The target is a response regulator from Bacteroidota.

Target sequence: MRKVLIIEDEAIISFGYRLQIERMGFEVIGVARSSAEAEALIALERPDLMIMDVYLKGPKTGLELAQEIHAKDPIPVVFLTASTKPEVVEAIRALKGSQYLAKPISSDGLSDVLEHFLRQHAER

Starting minibinder sequence: MSERIKRKKRILDIAYDIVEELLYAYNAAKDEEERKKLKKLLEELKNIIEDVEEEKEKEEAKERRQ

Co-folded model of the target and the binder:
């Protein structure tokens, strides 16, 4: 169980994340830029994990998108964030099953988080 | 496998490593102008990767016919 959905509204950044995650041996099932796109991809093939930036440039934040998706299907989320403000950290922690990685993100750091997340999910 | 296909595979491995470095630098950058420059480099590298992958596939198909 190594399926990942990327939520990122900048195409070149999502290209970079997709390439990096696939080289780690994970399957990227798709890239979404909105909750509607994410729901469509989830309906086709449910991911084990979602990865997103806390601050998306669209009309909704990554936290808002994750909340909308979780209301229907509580898929775990790893947030990528430059912000360590207590308000942001508390909002992420309130979203059950989620965690964050502070930028900048090394390949080893990303790999460790993805492996631990998927192992915990597989163990039930 | 021909030397041309092997060389393209090596070029792609190097390019993938560079994508990871550019993405790391992008996420570490504090200046929006620096982020714009890094995104532009990523765009150029993506195009190179796609071109090399396409050329490698054509050579592989050609060798399957021979």
């Amino acid at each position: 169980m190594r399926k990942v959905l990327i939520i990122e509204d900048e195409a070149i950044i999502s290209f970079g994340y997709r390439l990096q995650i696939e080289r780690m041996g994970f399957e990227v099932i798709g890239v979404a830029r909105s909750s509607a796109e994410a729901e469509a991809l989830i309906a086709l093939e449910r991911p084990d994990l979602m990865i997103m930036d806390v601050y998306l440039k669209g009309p909704k934040t990554g936290l808002e998108l994750a909340q909308e998706i979780h209301a229907k299907d509580p898929i775990p989320v790893v947030f990528l964030t430059a912000s360590t403000k207590p308000e942001v950290v508390e909002a992420i922690r309130a979203l059950k099953g989620s965690q964050y990685l502070a930028k900048p993100i090394s390949s080893d750091g990303l790999s460790d988080v993805l492996e631990h997340f998927l192992r915990q999910h597989a163990e039930r | 496998m021909s030397e041309r296909i092997k060389r393209k595979k090596r070029i792609l491995d190097i390019a993938y490593d560079i994508v990871e470095e550019l993405l790391y630098a992008y996420n570490a950058a504090k200046d929006e102008e620096e982020r714009k420059k890094l995104k532009k480099l990523l765009e150029e590298l993506k195009n190179i990767i796609e071109d090399v992958e396409e050329e490698k596939e054509k050579e592989e198909a050609k060798e399957r016919r021979q």

Every structure and every change in binding described here comes from prediction, not measurement.

Do the binder substitutions E20R, L23Y and A28W together strengthen or weaken the complex with the target?

Result: They weaken the predicted complex greatly. In the starting binder, Glu20 forms a salt bridge with target Arg23, Leu23 lies against target Ile13, Gly16 and Tyr17, and Ala28 touches target Pro104. The variant cannot be placed reliably on the target. Charge repulsion and crowding by the new rings are plausible causes, but neither is isolated.

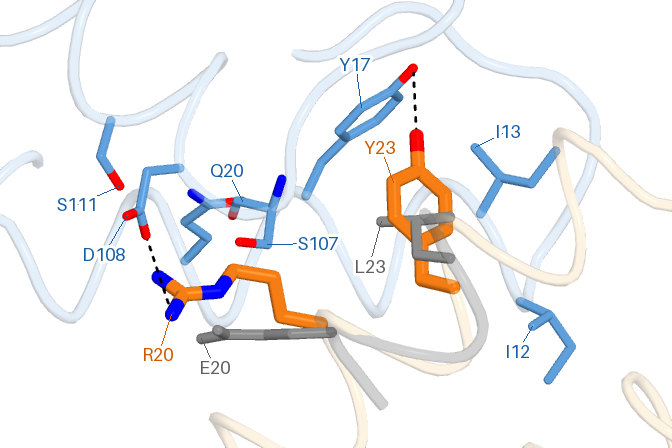
L23Y and E20R, with old side chains gray, new ones orange, and target residues including Ile13, Tyr17, Gln20 and Ser107 blue. Dashes in these pictures mark polar contacts in a single prediction; the text follows the consensus of the predictions, so the two can differ.

Is the V19F, E33K, E50L variant a stronger or weaker binder than the starting design?

Result: Stronger, by prediction, and it becomes the best design so far. Where binder Val19 touches only target Leu19, Phe19 also reaches target Ile12, Phe15 and Gly16. Binder Leu50 and Ile49 gain contact with target Phe15, while position 33 stays off the interface. Added hydrophobic packing may outweigh the hydrogen bonds lost to target Ser107 and Tyr17, though no single substitution can take the credit.

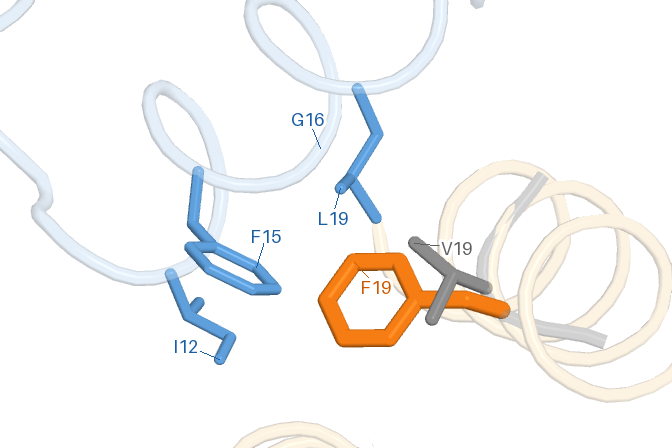
V19F beside target Ile12, Phe15, Gly16 and Leu19.

Suppose we introduce L23A, Y24F and K39A. What happens to binding?

Result: Predicted binding decreases sharply. Binder Phe24 keeps the tyrosine's contacts with target Pro104, Ile105 and Ser106. The alanines, however, give up binder Leu23's packing against target Ile13 and Gly16, and binder Lys39's salt bridge to target Glu10. That makes the two truncations the likelier causes.

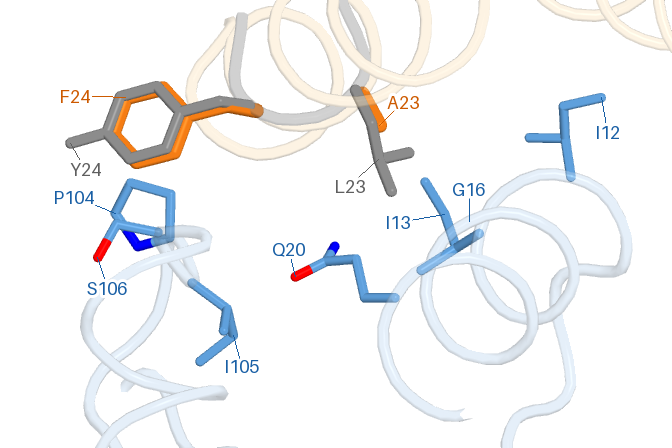
Y24F and L23A near target Ile13, Gly16, Pro104, Ile105 and Ser106.

What do E20Q, E43L and K46L do to the binder's affinity for the target?

Result: They lower the predicted affinity a great deal, and no dependable complex emerges. Glutamine lacks the charge that pairs binder Glu20 with target Arg23. Binder Glu43 and Lys46 both lean on target Ile12, so leucines might seem suitable there, but this step cannot separate their effects from the lost charge.

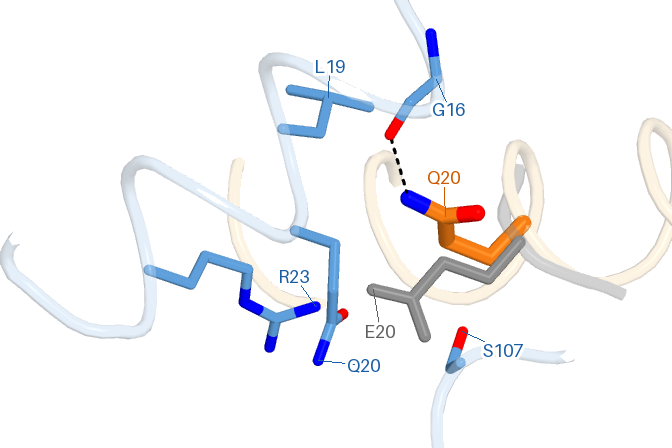
E20Q with target Gly16, Leu19, Gln20, Arg23 and Ser107.

Does D17Y strengthen or weaken the complex?

Result: It weakens the modelled complex. Binder Asp17 makes a salt bridge with target Arg23, whereas the tyrosine finds no lasting partner. The cost probably comes from removing a negative charge near that arginine and gaining no packing in return.

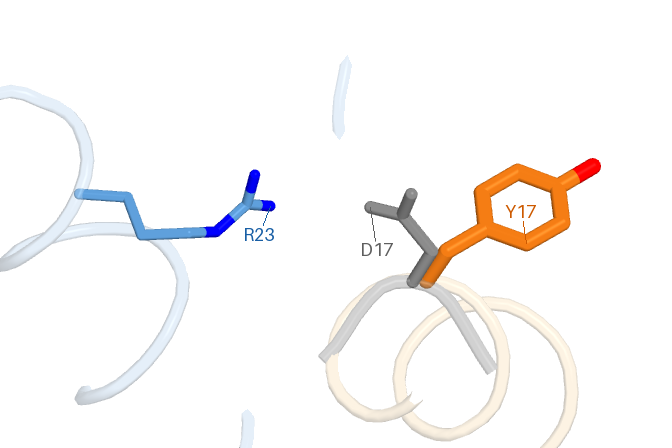
D17Y and target Arg23.

Is the L42V variant a stronger or weaker binder than the best design so far?

Result: Much weaker, as computed. Both side chains touch target Ile12, but the neighbouring contacts shift. Binder Leu23 and Tyr26 move onto target Ile12 and leave target Gly16 and Ile13, respectively, while binder Phe19 loses target Ile12. The shorter valine, which also favors helices less, may change how the binder sits on this patch.

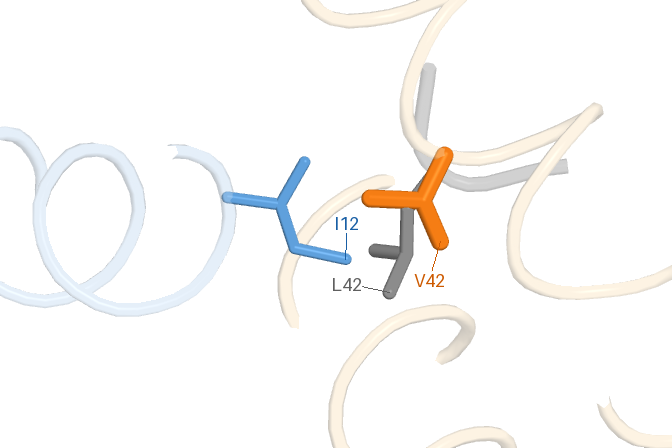
L42V next to target Ile12.

If we introduce F19L, what happens to binding?

Result: Binding is predicted to decrease. Binder Phe19 spans target Ile12, Phe15, Gly16 and Leu19, and of these the leucine retains only Phe15. Binder Ile49 also slips off target Phe15, although binder Glu20 regains its hydrogen bond to target Ser107. Leucine is hydrophobic too, so its shape may be what suits this surface less.

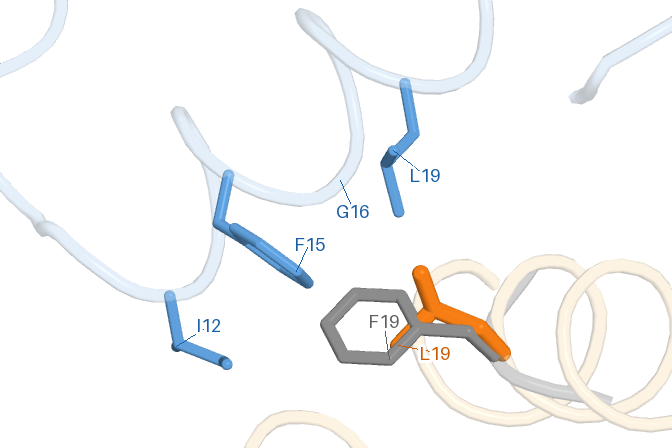
F19L among target Ile12, Phe15, Gly16 and Leu19.

What do E20D, E43R and K46Q do to affinity?

Result: Nothing meaningful; predicted affinity holds steady, and the set is not carried forward. Binder Asp20 keeps the salt bridge to target Arg23 and adds a hydrogen bond to target Gln20. Binder Gln46 preserves the lysine's packing against target Ile12 and Phe15, but binder Arg43 only grazes that isoleucine. A gain and a loss may be cancelling.

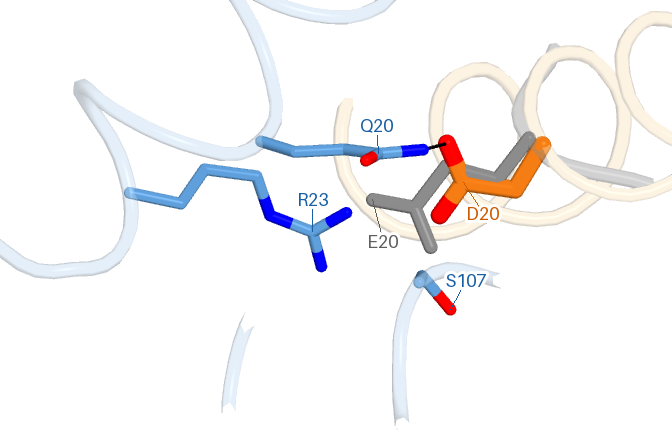
E20D with target Gln20, Arg23 and Ser107.

Does F19W strengthen or weaken the complex with the target?

Result: It weakens the predicted complex severely. Binder Phe19 lies over target Gly16, among target Ile12, Phe15 and Leu19. A glycine leaves room on a helix surface, but perhaps too little for tryptophan's double ring. With no trustworthy model of the bound variant, crowding remains an inference.

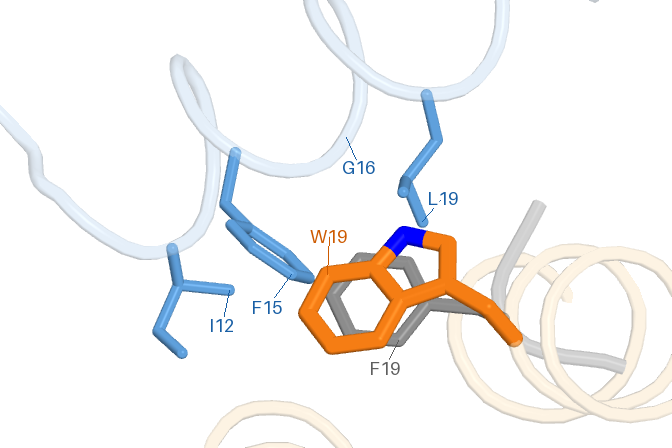
F19W beside target Ile12, Phe15, Gly16 and Leu19.

Is the F19L, A28R, L50M variant stronger or weaker than the best design so far?

Result: Far weaker in the prediction, with its position on the target unresolved. F19L is already unfavorable alone. Replacing binder Ala28 against target Pro104 and binder Leu50 against target Phe15 may add to the damage, but their shares are unknown.

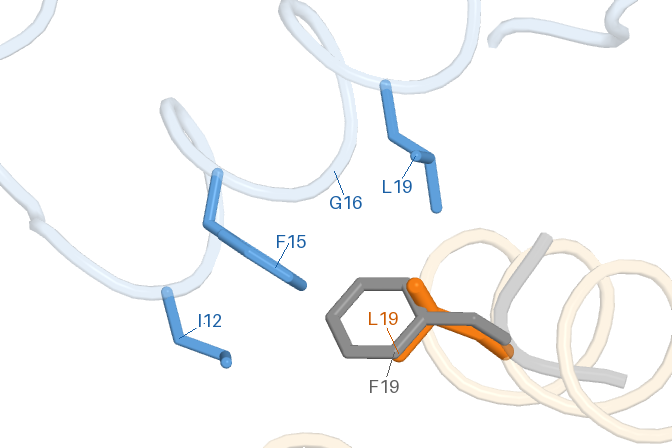
F19L with target Ile12, Phe15, Gly16 and Leu19.

Say we make Y24R, L42V and L50V. What happens to binding?

Result: Computed binding falls steeply, and no reliable bound arrangement is found. The binder gives up the Tyr24 ring that rests on the target loop from Pro104 to Ser106, along with leucines touching target Ile12 and Phe15. Since L42V alone is very costly, we learn little about the other two substitutions.

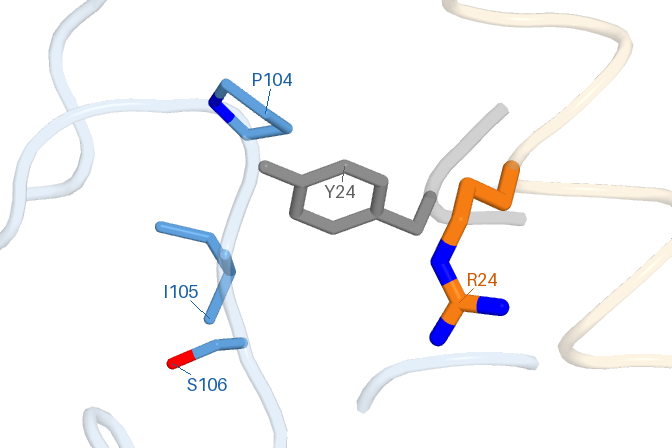
Y24R alongside target Pro104, Ile105 and Ser106.

What does F19V do to the binder's affinity?

Result: Predicted affinity is about unchanged, so the binder keeps Phe19. Valine holds on to target Gly16 and Leu19, which may be why it fares better than leucine. Binder Tyr26 loses target Glu10 and binder Leu50 loses target Phe15. In possible compensation, binder Asn27 engages target Tyr17 and Lys103, and binder Glu32 pairs with target Lys57. The earlier gain from V19F, E33K and E50L therefore does not seem to require the ring.

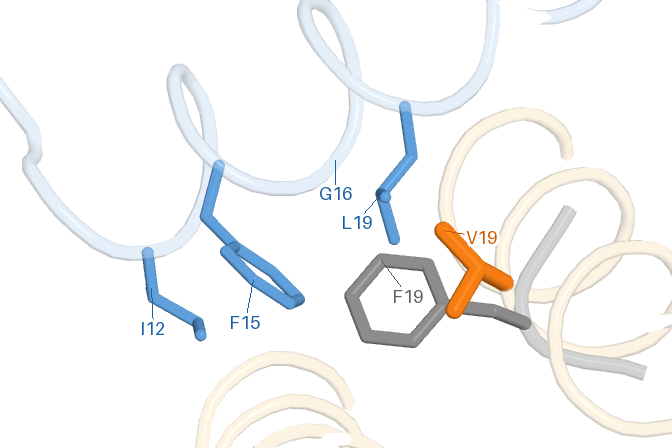
F19V near target Ile12, Phe15, Gly16 and Leu19.

Do D17V, K46N and I49V strengthen or weaken the complex?

Result: They weaken the modelled complex greatly, leaving its geometry uncertain. The set removes the charge that binder Asp17 offers target Arg23, and shortens binder Lys46 and Ile49, both of which touch target Phe15. Lost attraction, reduced reach and asparagine's poor fit to helices could all contribute.

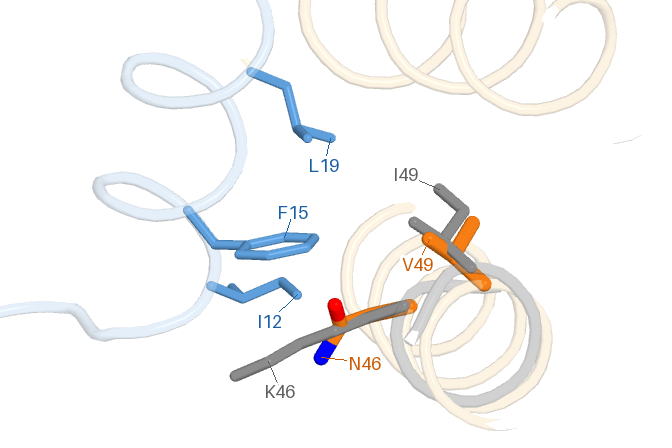
K46N and I49V with target Ile12, Phe15 and Leu19.

Is the D13E variant a stronger or weaker binder than the best design so far?

Result: Neither; it is predicted to be about on par and is not kept. Either acid at binder position 13 forms a salt bridge with target Arg23. The flexible arginine can presumably accommodate both lengths.

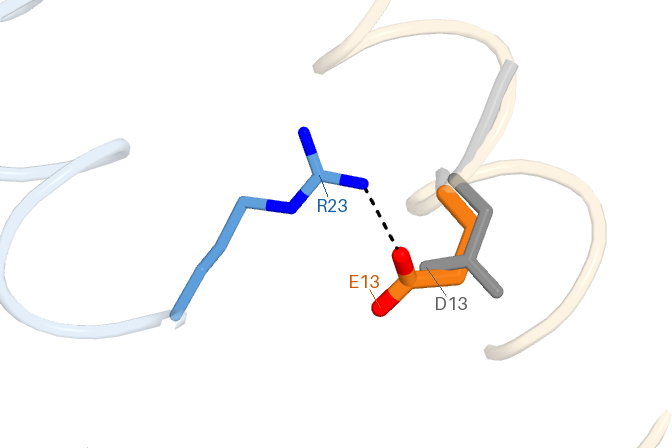
D13E and target Arg23.

Suppose we introduce L23Y, I49M and L50F. What happens to binding?

Result: Expected binding drops a long way, and the variant has no well-defined place on the target. Binder Leu23 fits against target Ile13 and Gly16, while binder Ile49 and Leu50 meet target Phe15. Both sets containing L23Y fare badly, which suggests limited room there, but that substitution is not tested alone.

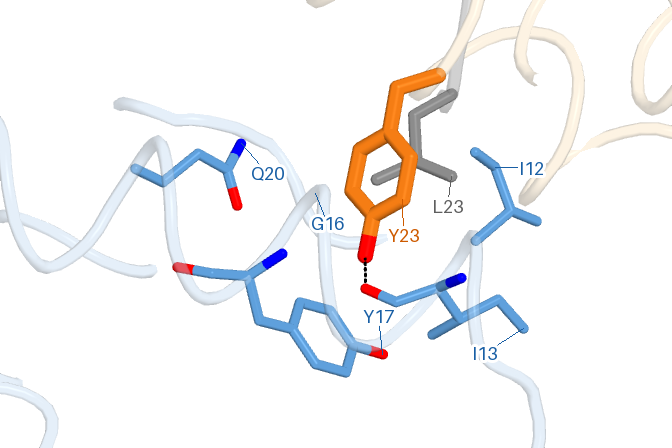
L23Y among target Ile12, Ile13, Gly16, Tyr17 and Gln20.

What does E20D by itself do to affinity?

Result: It raises the predicted affinity and joins the best design so far. Like the glutamate, binder Asp20 touches target Gln20 and pairs with target Arg23, but it also hydrogen bonds to that glutamine. The shorter side chain appears to position its carboxylate to serve both partners. This also suggests that E43R and K46Q, taken together, offset the benefit in the earlier step.

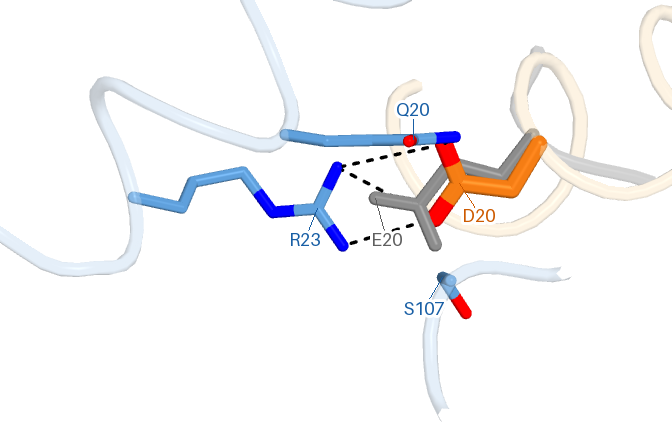
E20D beside target Gln20, Arg23 and Ser107.

Does N27Q strengthen or weaken the complex with the target?

Result: It strengthens the predicted complex and is carried forward. Binder Asn27 only brushes target Ile13, Tyr17 and Pro104. Gln27 settles against target Pro104 and Ile105, and hydrogen bonds to target Tyr17 and the backbone of target Ile105. The extra methylene probably brings the amide within reach, outweighing binder Leu23's lost contact with target Tyr17.

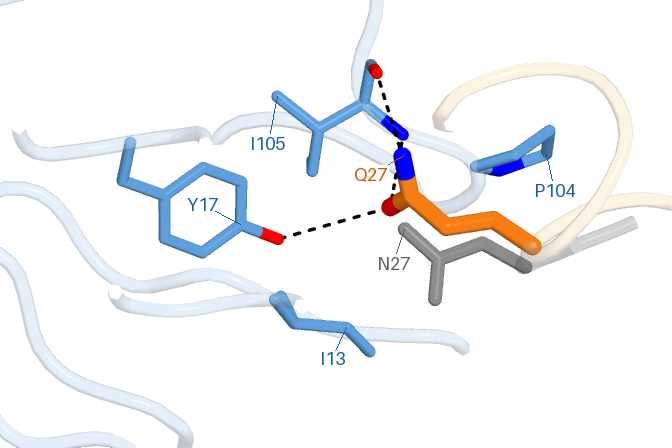
N27Q with target Ile13, Tyr17, Pro104 and Ile105.

Is the E53R variant a stronger or weaker binder than the best design so far?

Result: Neither; predicted binding is about level, and the binder retains Glu53. The glutamate forms a salt bridge with target Arg18, whereas the arginine forms one with target Glu22. Binder Lys39 also gains contact with target Ile12. With both charges available nearby, the reversal seems to trade one pairing for a comparable one.

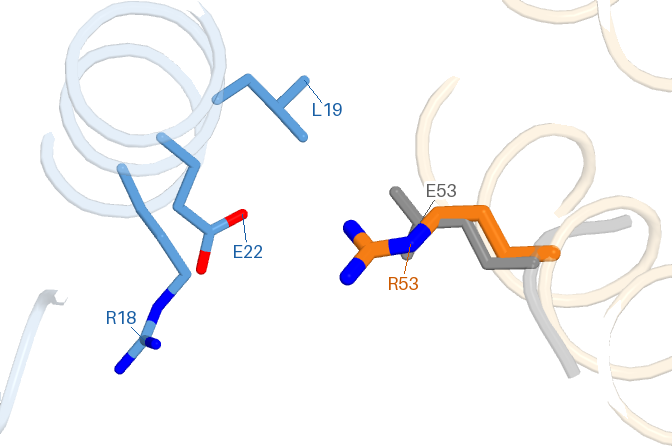
E53R near target Arg18, Leu19 and Glu22.

The best design overall carries V19F, E20D, N27Q, E33K and E50L. It is predicted to bind far better than the starting design, and its interface is modelled with confidence.

Final sequence: MSERIKRKKRILDIAYDIFDELLYAYQAAKDEKERKKLKKLLEELKNIILDVEEEKEKEEAKERRQ

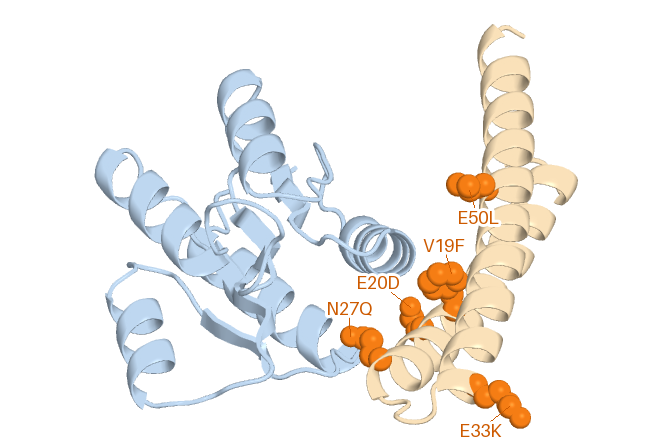
The whole final complex, with the target pale blue, the binder pale orange and the side chains that differ from the start as orange spheres.

So what does this target want from a binder? The predictions favor closely fitted hydrophobic cover for the target helix bearing Ile12, Ile13, Phe15, Gly16 and Leu19. The binder supplies it with Phe19, Leu23, Leu42, Ile49 and Leu50. Leucine at binder position 42 has direct support, and at position 19 phenylalanine and valine do about equally well.

Around that patch, the predictions favor polar side chains of suitable charge and length. On the binder, these are aspartates at 17 and 20 near target Arg23, and glutamine at 27 to reach target Tyr17 and the backbone of target Ile105. Binder Tyr24 covers the same target loop, while binder Tyr26 and Lys39 engage target Glu10, though their individual worth is untested. Binder position 13 accepts either acid, and position 53 accepts glutamate or arginine.

The predictions argue against leucine or tryptophan at binder position 19, valine at 42 and tyrosine at 17. On the weaker evidence of combined substitutions, they also disfavor removing the negative charge at binder position 20 and replacing binder Leu23 with alanine or tyrosine.